# An antibody Fv against an oxidoreductase-like domain, variant by variant

We begin with an antibody Fv whose heavy and light chains sit across an extended loop and a neighbouring helix of the target, an oxidoreductase-like domain-containing protein from Pseudomonadota. None of these binders has been made or tested; every structure and binding effect is a computed prediction.

Here is the target: MLPSVKPSDPLTAPVRTLVDAEAAVAAIRGRLECAGLSLRPPPAPPTACCGRGCNGCVWEGYYSALGYWREDARRLLAGEG

And here is the starting design: VH: QVQLQESGPGLVKPSETLSLTCTVSGFSISDYHWHWVRQAPGKGLEWLGVIYSDGSTHYNTPFTSRLTISVDTSKNQFSLKLSSVTAADTAVYYCAREEYYGFDHWGQGTLVTVSS VL: EIVLTQSPDFQSVTPKEKVTITCRASQSVHNGLHWYQQKPDQSPKLLIKHASTLESGIPSRFSGSGSGTDFTLTINSLEAEDAATYYCQQDLSSSLTFGQGTKLEIK

Backbone model:
Amino acid sequence: MLPSVKPSDPLTAPVRTLVDAEAAVAAIRGRLECAGLSLRPPPAPPTACCGRGCNGCVWEGYYSALGYWREDARRLLAGEG
Amino acid sequence: QVQLQESGPGLVKPSETLSLTCTVSGFSISDYHWHWVRQAPGKGLEWLGVIYSDGSTHYNTPFTSRLTISVDTSKNQFSLKLSSVTAADTAVYYCAREEYYGFDHWGQGTLVTVSS
Amino acid sequence: EIVLTQSPDFQSVTPKEKVTITCRASQSVHNGLHWYQQKPDQSPKLLIKHASTLESGIPSRFSGSGSGTDFTLTINSLEAEDAATYYCQQDLSSSLTFGQGTKLEIK
């Protein structure tokens, strides 16, 4: 049995798909804007899949960069300078 | 392989507009963030601004009134216009790609001299 | 504006020595700090991302450390080809800045 789904915190919830990534980014950008905080833009997801599906290396780079960006957002929103 | 090539006039008169184009090969320009950086002779690197993959821009504060960065996706190019130039704008101008933070590809640079 | 101050401005070094360059940020940049090498008459080259992650193809004698406001680039056994100017750059905010540069020359 899967655990019940709770409202996910966009700063900390696992990101498993591009849809999850886009939702988390939109929510985090909204929170930063409401708080009047400045952060660099999120990484752009890859658009080029070479016809064999997205290779782990290309998407691994994207999700790694998104991790840095989400952590920076978390620290800013928590007041951790 | 990804290559960036700056092009444009090497000499610009004071008060006129400096105009450069960066031609990108190896990737679609729509997929990344694209920067202009300059370096005055014997000086350090100065970031000028960026055009993001979504077409929005952000400029370094001293340049907000003079700088325009634009993209032409059909030619896979992005461009710099810097108006009202003075001798202080003499520099080597670089275009650069940002992939997931940091500038991982740079053009060769082009010297632009502002002189009468 | 986040100001990055490098030390030293210039250093004359001997091959095989350990070289340390510092970068101090005027306010915390978390791990949003990157290092570049620029050899004479060449474009800058990215060495290290996020304070400590070595870019592909960069020799392992290069390493980076630090977080927040104080960062260090280390060359553990200097090679002659490492003579260059080194820059730190932050991108925590949308307004990116570079340090003023550190020039290394070989004795």

Numbering runs sequentially along each chain, and antibody residues are labelled heavy or light. Along the target's loop, light Asp91 and Leu92 hold Arg40, heavy Tyr52 rests on Pro41, and heavy Asp31 hydrogen-bonds to Thr47. Along its helix, light His50 meets Tyr68, and light His30 meets Asp72, Arg75 and Leu76. Heavy Tyr100 and Tyr101 touch both loop and helix. We compare each variant with the best design so far, which we call the reference.

## Light Ser93→Glu

Light Ser93, in CDR-L3, only grazes target Arg40. With glutamate here, the binder is predicted to be looser than the reference, so serine stays. The variant has no reliable pose to explain why, but evidently a nearby arginine does not guarantee that an acid will help.

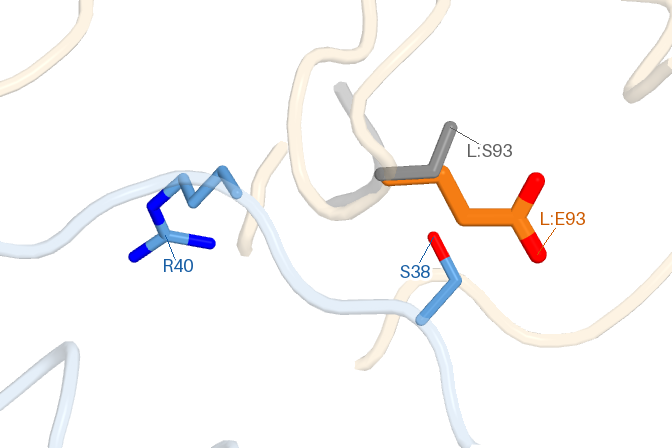
Light Ser93→Glu is laid onto the earlier pose near target Ser38 and Arg40, with the old side chain gray, the new one orange and target residues blue. Each close-up shows one of several predicted models, with close polar atoms joined by dashes; the discussion ignores those that don't recur across predictions.

## Heavy Tyr100→Ala / light Ser28→Tyr

Heavy Tyr100, in CDR-H3, lies against target Pro43, Gly61, Tyr62 and Ala65 and hydrogen-bonds to the backbone of Ala44. Light Ser28, in CDR-L1, brushes target Arg75 and Gly81. Predicted affinity after substituting alanine and tyrosine, respectively, is greatly reduced, and we keep neither. The pose is uncertain. Losing the heavy-chain ring is a plausible cause, though we cannot separate the substitutions.

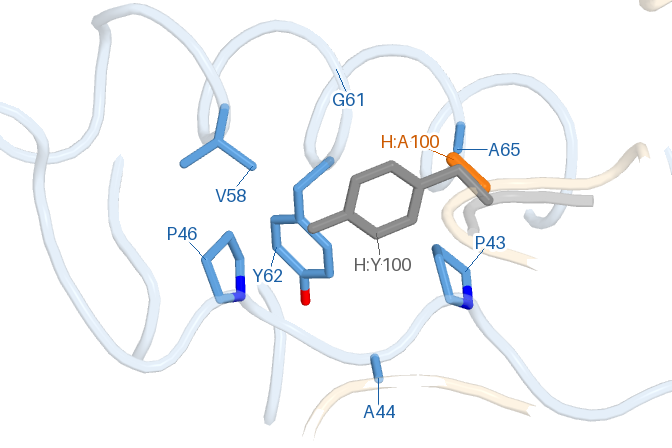
Heavy Tyr100→Ala is shown with target Pro43, Ala44, Gly61, Tyr62 and Ala65.

## Light Ser94→Ala

Light Ser94, in CDR-L3, sits at the fringe of target Leu39, Arg40 and Pro41. The alanine variant is expected to bind more weakly than the reference, so we set it aside. The hydroxyl may matter, but without a dependable pose the contacts cannot tell us.

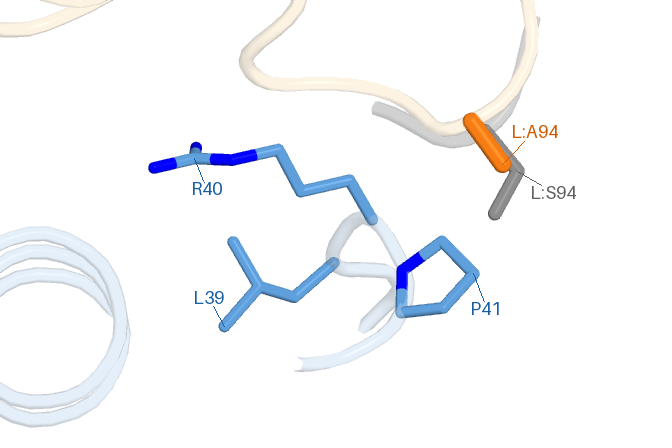
Light Ser94→Ala appears beside target Leu39, Arg40 and Pro41.

## Light Asp91→Ser

Light Asp91, also in CDR-L3, lies against target Arg40, forming a salt bridge and a hydrogen bond from its own backbone. As a result of the change to serine, predicted affinity decreases sharply, and aspartate stays. No convincing pose emerges. Serine is shorter and neutral, so it probably deprives the arginine of a charge partner.

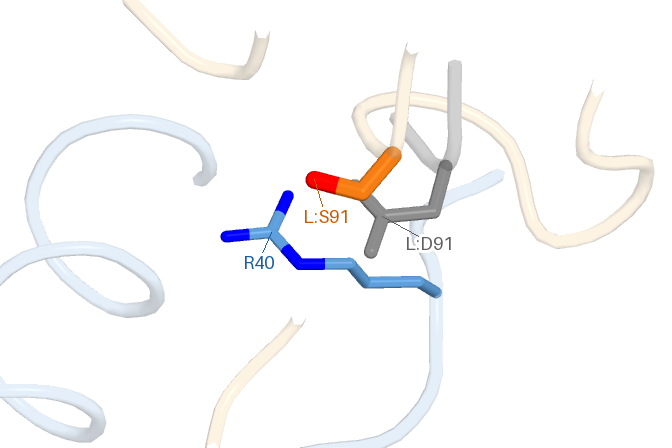
Light Asp91→Ser is drawn with target Arg40.

## Light His50→Leu

Light His50, in CDR-L2, leans on target Tyr68. If we introduce leucine, what we see is steady predicted binding, and the reference stands. Leucine touches the same tyrosine, suggesting that this contact does not require a ring. Elsewhere, heavy Tyr101 gains a hydrogen bond to the backbone of target Ala65 and light His30 reaches target Gly81, while heavy Tyr100 loses its bond to target Ala44.

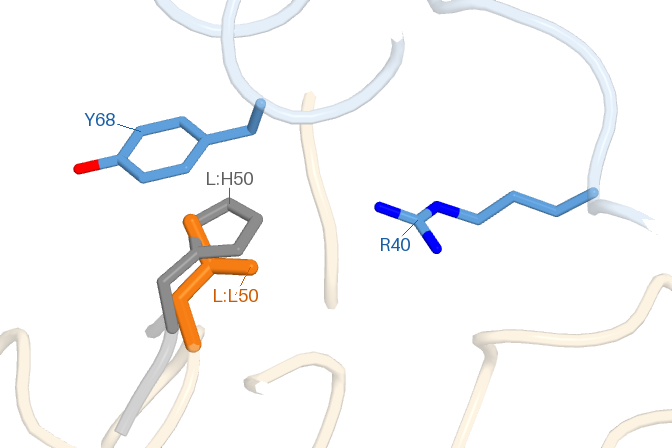
Light His50→Leu is shown with target Arg40 and Tyr68.

## Light His30→Asn / light His50→Leu

Now we pair that leucine, facing target Tyr68, with asparagine in place of light His30. This CDR-L1 histidine hydrogen-bonds to target Asp72 and rests against it, Arg75 and Leu76. The binder is predicted to be far looser than the reference, and we drop the pair. There is no trustworthy pose. Since leucine alone is tolerated, suspicion falls on the smaller asparagine, which may cover the helix poorly, or on the combination.

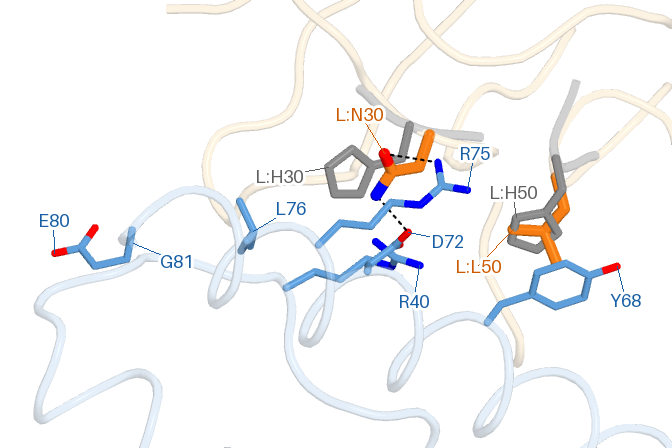
Light His30→Asn / light His50→Leu appears with target Tyr68, Asp72, Arg75 and Leu76.

## Light His30→Phe / light Asn31→Lys

Here light His30, over target Asp72, Arg75 and Leu76, becomes phenylalanine, and light Asn31, which has no lasting target contact, becomes lysine. Predicted affinity after these substitutions is improved, and this becomes the reference.

Phenylalanine gives up the hydrogen bond but covers the same residues and extends to target Glu80 and Gly81. The lysine finds no consistent partner. Broader coverage by the ring is a reasonable explanation, although a longer-range effect of the new charge cannot be excluded.

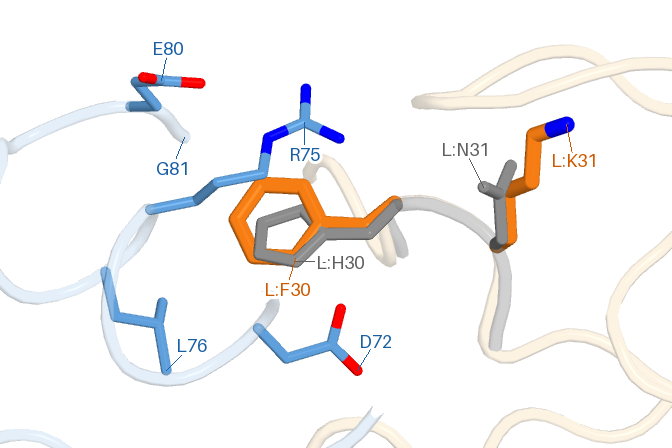
Light His30→Phe / light Asn31→Lys is shown with target Asp72, Arg75, Leu76, Glu80 and Gly81.

## Heavy Tyr100→Thr

In this reference, heavy Tyr100 still covers target Pro43, Gly61, Tyr62 and Ala65, now hydrogen-bonding to the backbone of Tyr62. The threonine variant is expected to show weaker binding, so tyrosine stays. Threonine reaches only target Ala65. Together with the alanine variant, this suggests that spanning loop and helix takes a large side chain.

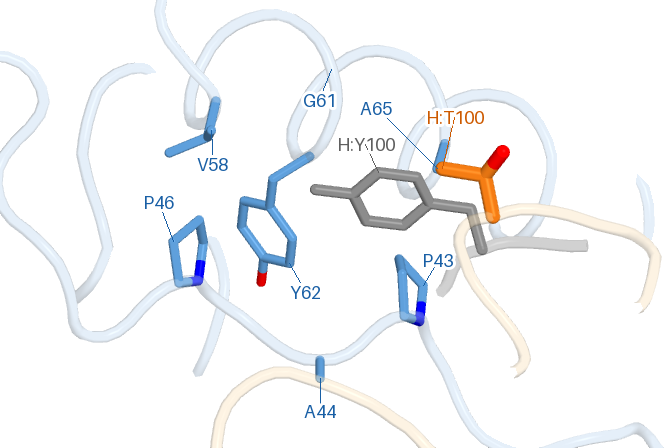
Heavy Tyr100→Thr is drawn among target Pro43, Gly61, Tyr62 and Ala65.

## Light Ser94→Glu

Light Ser94 now hydrogen-bonds to the backbone of target Leu39. When it becomes glutamate, predicted affinity holds, and we keep the reference. Glutamate merely skims target Ser38 through Pro41, and light Ser28 loses a contact with target Gly81. That hydrogen bond therefore seems dispensable. Perhaps the site prefers polar residues to alanine, though those variants have different references.

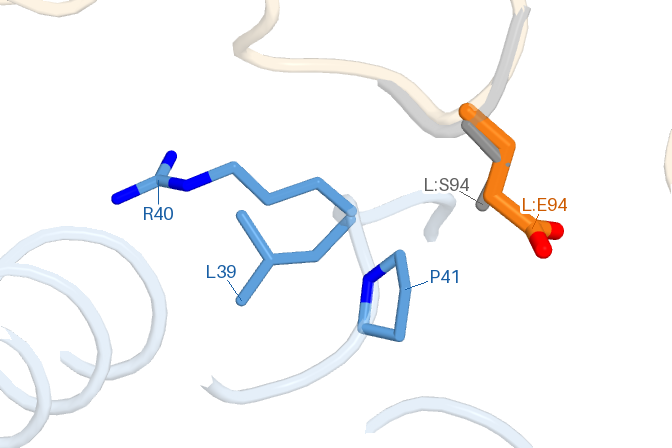
Light Ser94→Glu appears beside target Leu39, Arg40 and Pro41.

## Heavy Asp31→Lys

Heavy Asp31, in CDR-H1, touches target Thr47 and hydrogen-bonds to it. If we introduce lysine, we see looser predicted binding, so aspartate remains. Lysine still touches the threonine but makes no hydrogen bond, and light Ser28 again leaves target Gly81. A short hydrogen-bond acceptor probably suits this spot better than a long, positive donor.

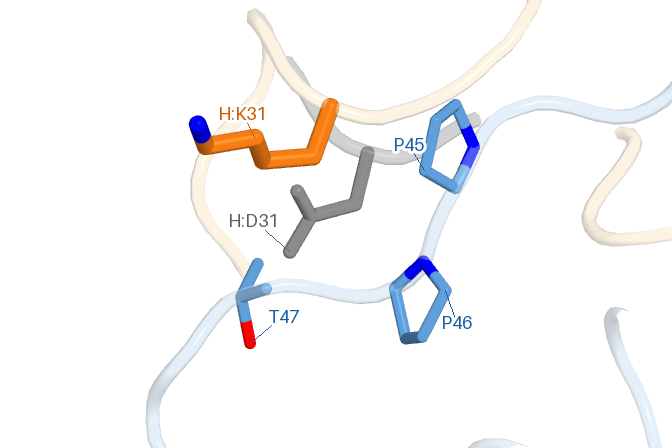
Heavy Asp31→Lys is shown with target Pro45, Pro46 and Thr47.

## Light Gly32→Arg

Light Gly32, in CDR-L1, makes no persistent contact with the target. With arginine here, the binder is predicted to be tighter than the reference, and we carry it forward.

The arginine forms a salt bridge with target Asp72 and lies against target Arg40, bringing like charges close. Meanwhile, heavy Glu98 gains a salt bridge to target Arg40, and light Asp91 recovers the one it has in the starting design. These pairings plausibly outweigh both the repulsion and the loss of light Ser28's contact with target Gly81.

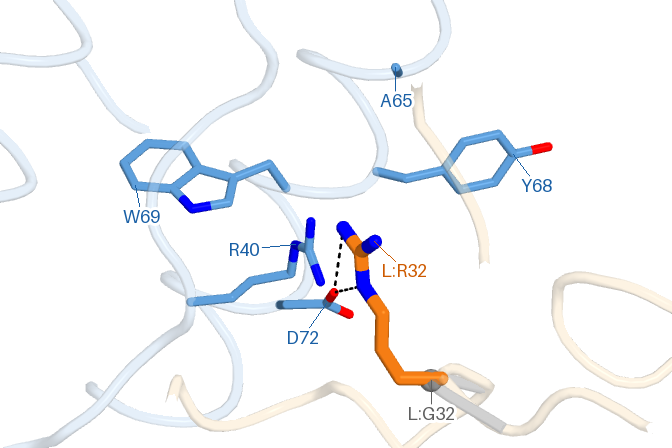
Light Gly32→Arg is drawn with target Arg40, Tyr68, Trp69 and Asp72.

## Heavy Ser53→Ala

Heavy Ser53, in CDR-H2, just brushes target Ala44. Predicted affinity after the change to alanine is essentially unchanged, so serine stays. Alanine makes the same glancing contact, and the hydroxyl seems to contribute little.

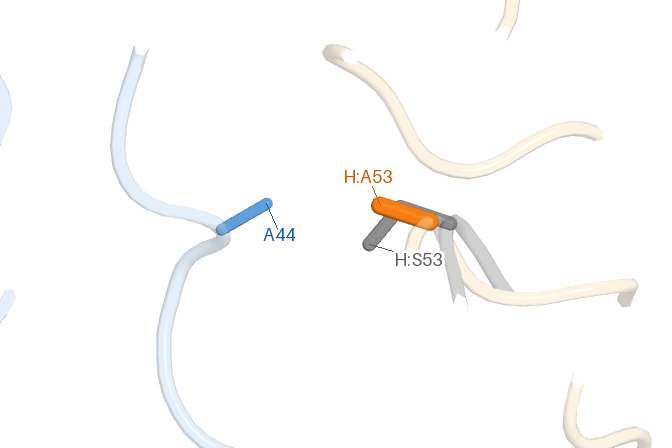
Heavy Ser53→Ala appears next to target Ala44.

## Light Leu92→Phe

Light Leu92, in CDR-L3, nestles against target Leu39 and Asp72, while its backbone hydrogen-bonds to that of target Arg40. The phenylalanine variant is expected to bind far more weakly than the reference, and we keep leucine. No pose is reliable, but a bulky, rigid ring may crowd this spot and disrupt the backbone pairing.

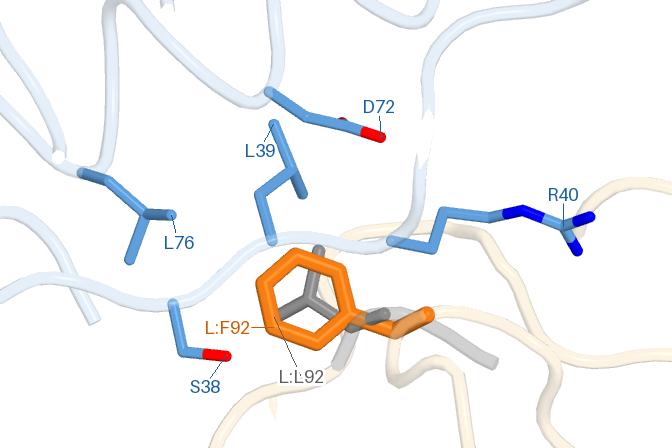
Light Leu92→Phe is shown among target Leu39, Arg40, Asp72 and Leu76.

## Light Ser93→Leu

Light Ser93 now lightly skirts target Ser38, Leu39 and Arg40. As a result of the change to leucine, predicted affinity increases, and this becomes the reference.

Leucine settles against target Ser38. Heavy Tyr100 gains a hydrogen bond from its backbone to target Arg40, and heavy Tyr101 gains contact with that arginine. Light Arg32 trades its close approach to target Arg40 for contact with target Tyr68. Added nonpolar contact and eased repulsion may both help, and the earlier, charged glutamate may have been less suited to lying against this surface.

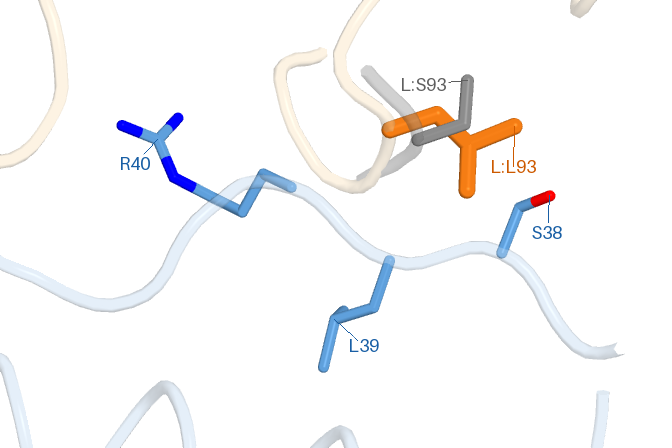
Light Ser93→Leu is drawn beside target Ser38, Leu39 and Arg40.

## Heavy Tyr101→Ser

Heavy Tyr101, in CDR-H3, presses against target Arg40, Ala65 and Tyr68. If we introduce serine, we see looser predicted binding, so tyrosine stays.

Serine has no stable target contact, and the pose shifts. Heavy Tyr100 loses its backbone bond to target Arg40 and its contacts with target Gly61 and Tyr62. Heavy Asp31 picks up target Pro46 and a hydrogen bond to the Thr47 backbone, and heavy His33 bonds to the backbone of target Pro42, apparently without compensating. The ring probably helps seat CDR-H3 on the helix.

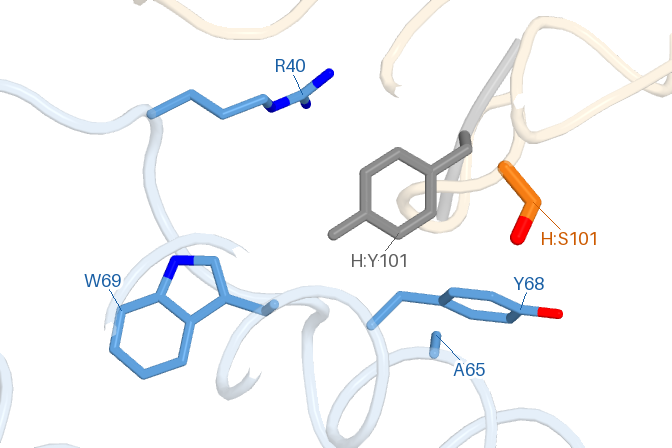
Heavy Tyr101→Ser appears with target Arg40, Ala65, Tyr68 and Trp69.

## Light His30→Phe / Asn31→Lys / Gly32→Arg / Ser93→Leu

The best design in the series carries these light-chain substitutions. Its predicted binding is far better than that of the starting design, and its interface is modelled with confidence.

Here is its sequence: VH: QVQLQESGPGLVKPSETLSLTCTVSGFSISDYHWHWVRQAPGKGLEWLGVIYSDGSTHYNTPFTSRLTISVDTSKNQFSLKLSSVTAADTAVYYCAREEYYGFDHWGQGTLVTVSS VL: EIVLTQSPDFQSVTPKEKVTITCRASQSVFKRLHWYQQKPDQSPKLLIKHASTLESGIPSRFSGSGSGTDFTLTINSLEAEDAATYYCQQDLLSSLTFGQGTKLEIK

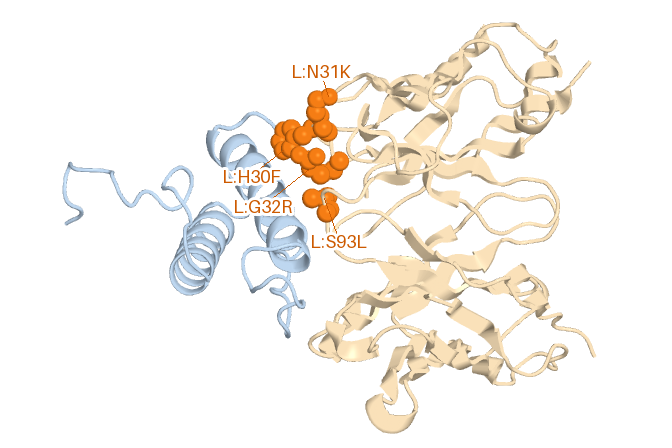
The whole final complex shows the target in pale blue and the binder in pale orange, with side chains that differ from the start as orange spheres.

So what does this target want? The predictions favor acidic partners for target Arg40, at light Asp91 and heavy Glu98, and a positive partner for target Asp72, at light Arg32. They favor large rings at heavy Tyr100 and Tyr101 to span loop and helix, and a hydrogen-bond acceptor at heavy Asp31 for target Thr47. Light positions 92 and 93 suit leucine, and light 30 probably suits phenylalanine, though we only see it alongside light Lys31.

Light 50 and heavy 53 tolerate the substitutions tried. The predictions argue against shrinking those CDR-H3 tyrosines, removing the charge at light 91, reversing it at heavy 31, or placing phenylalanine at light 92, glutamate at light 93 or alanine at light 94.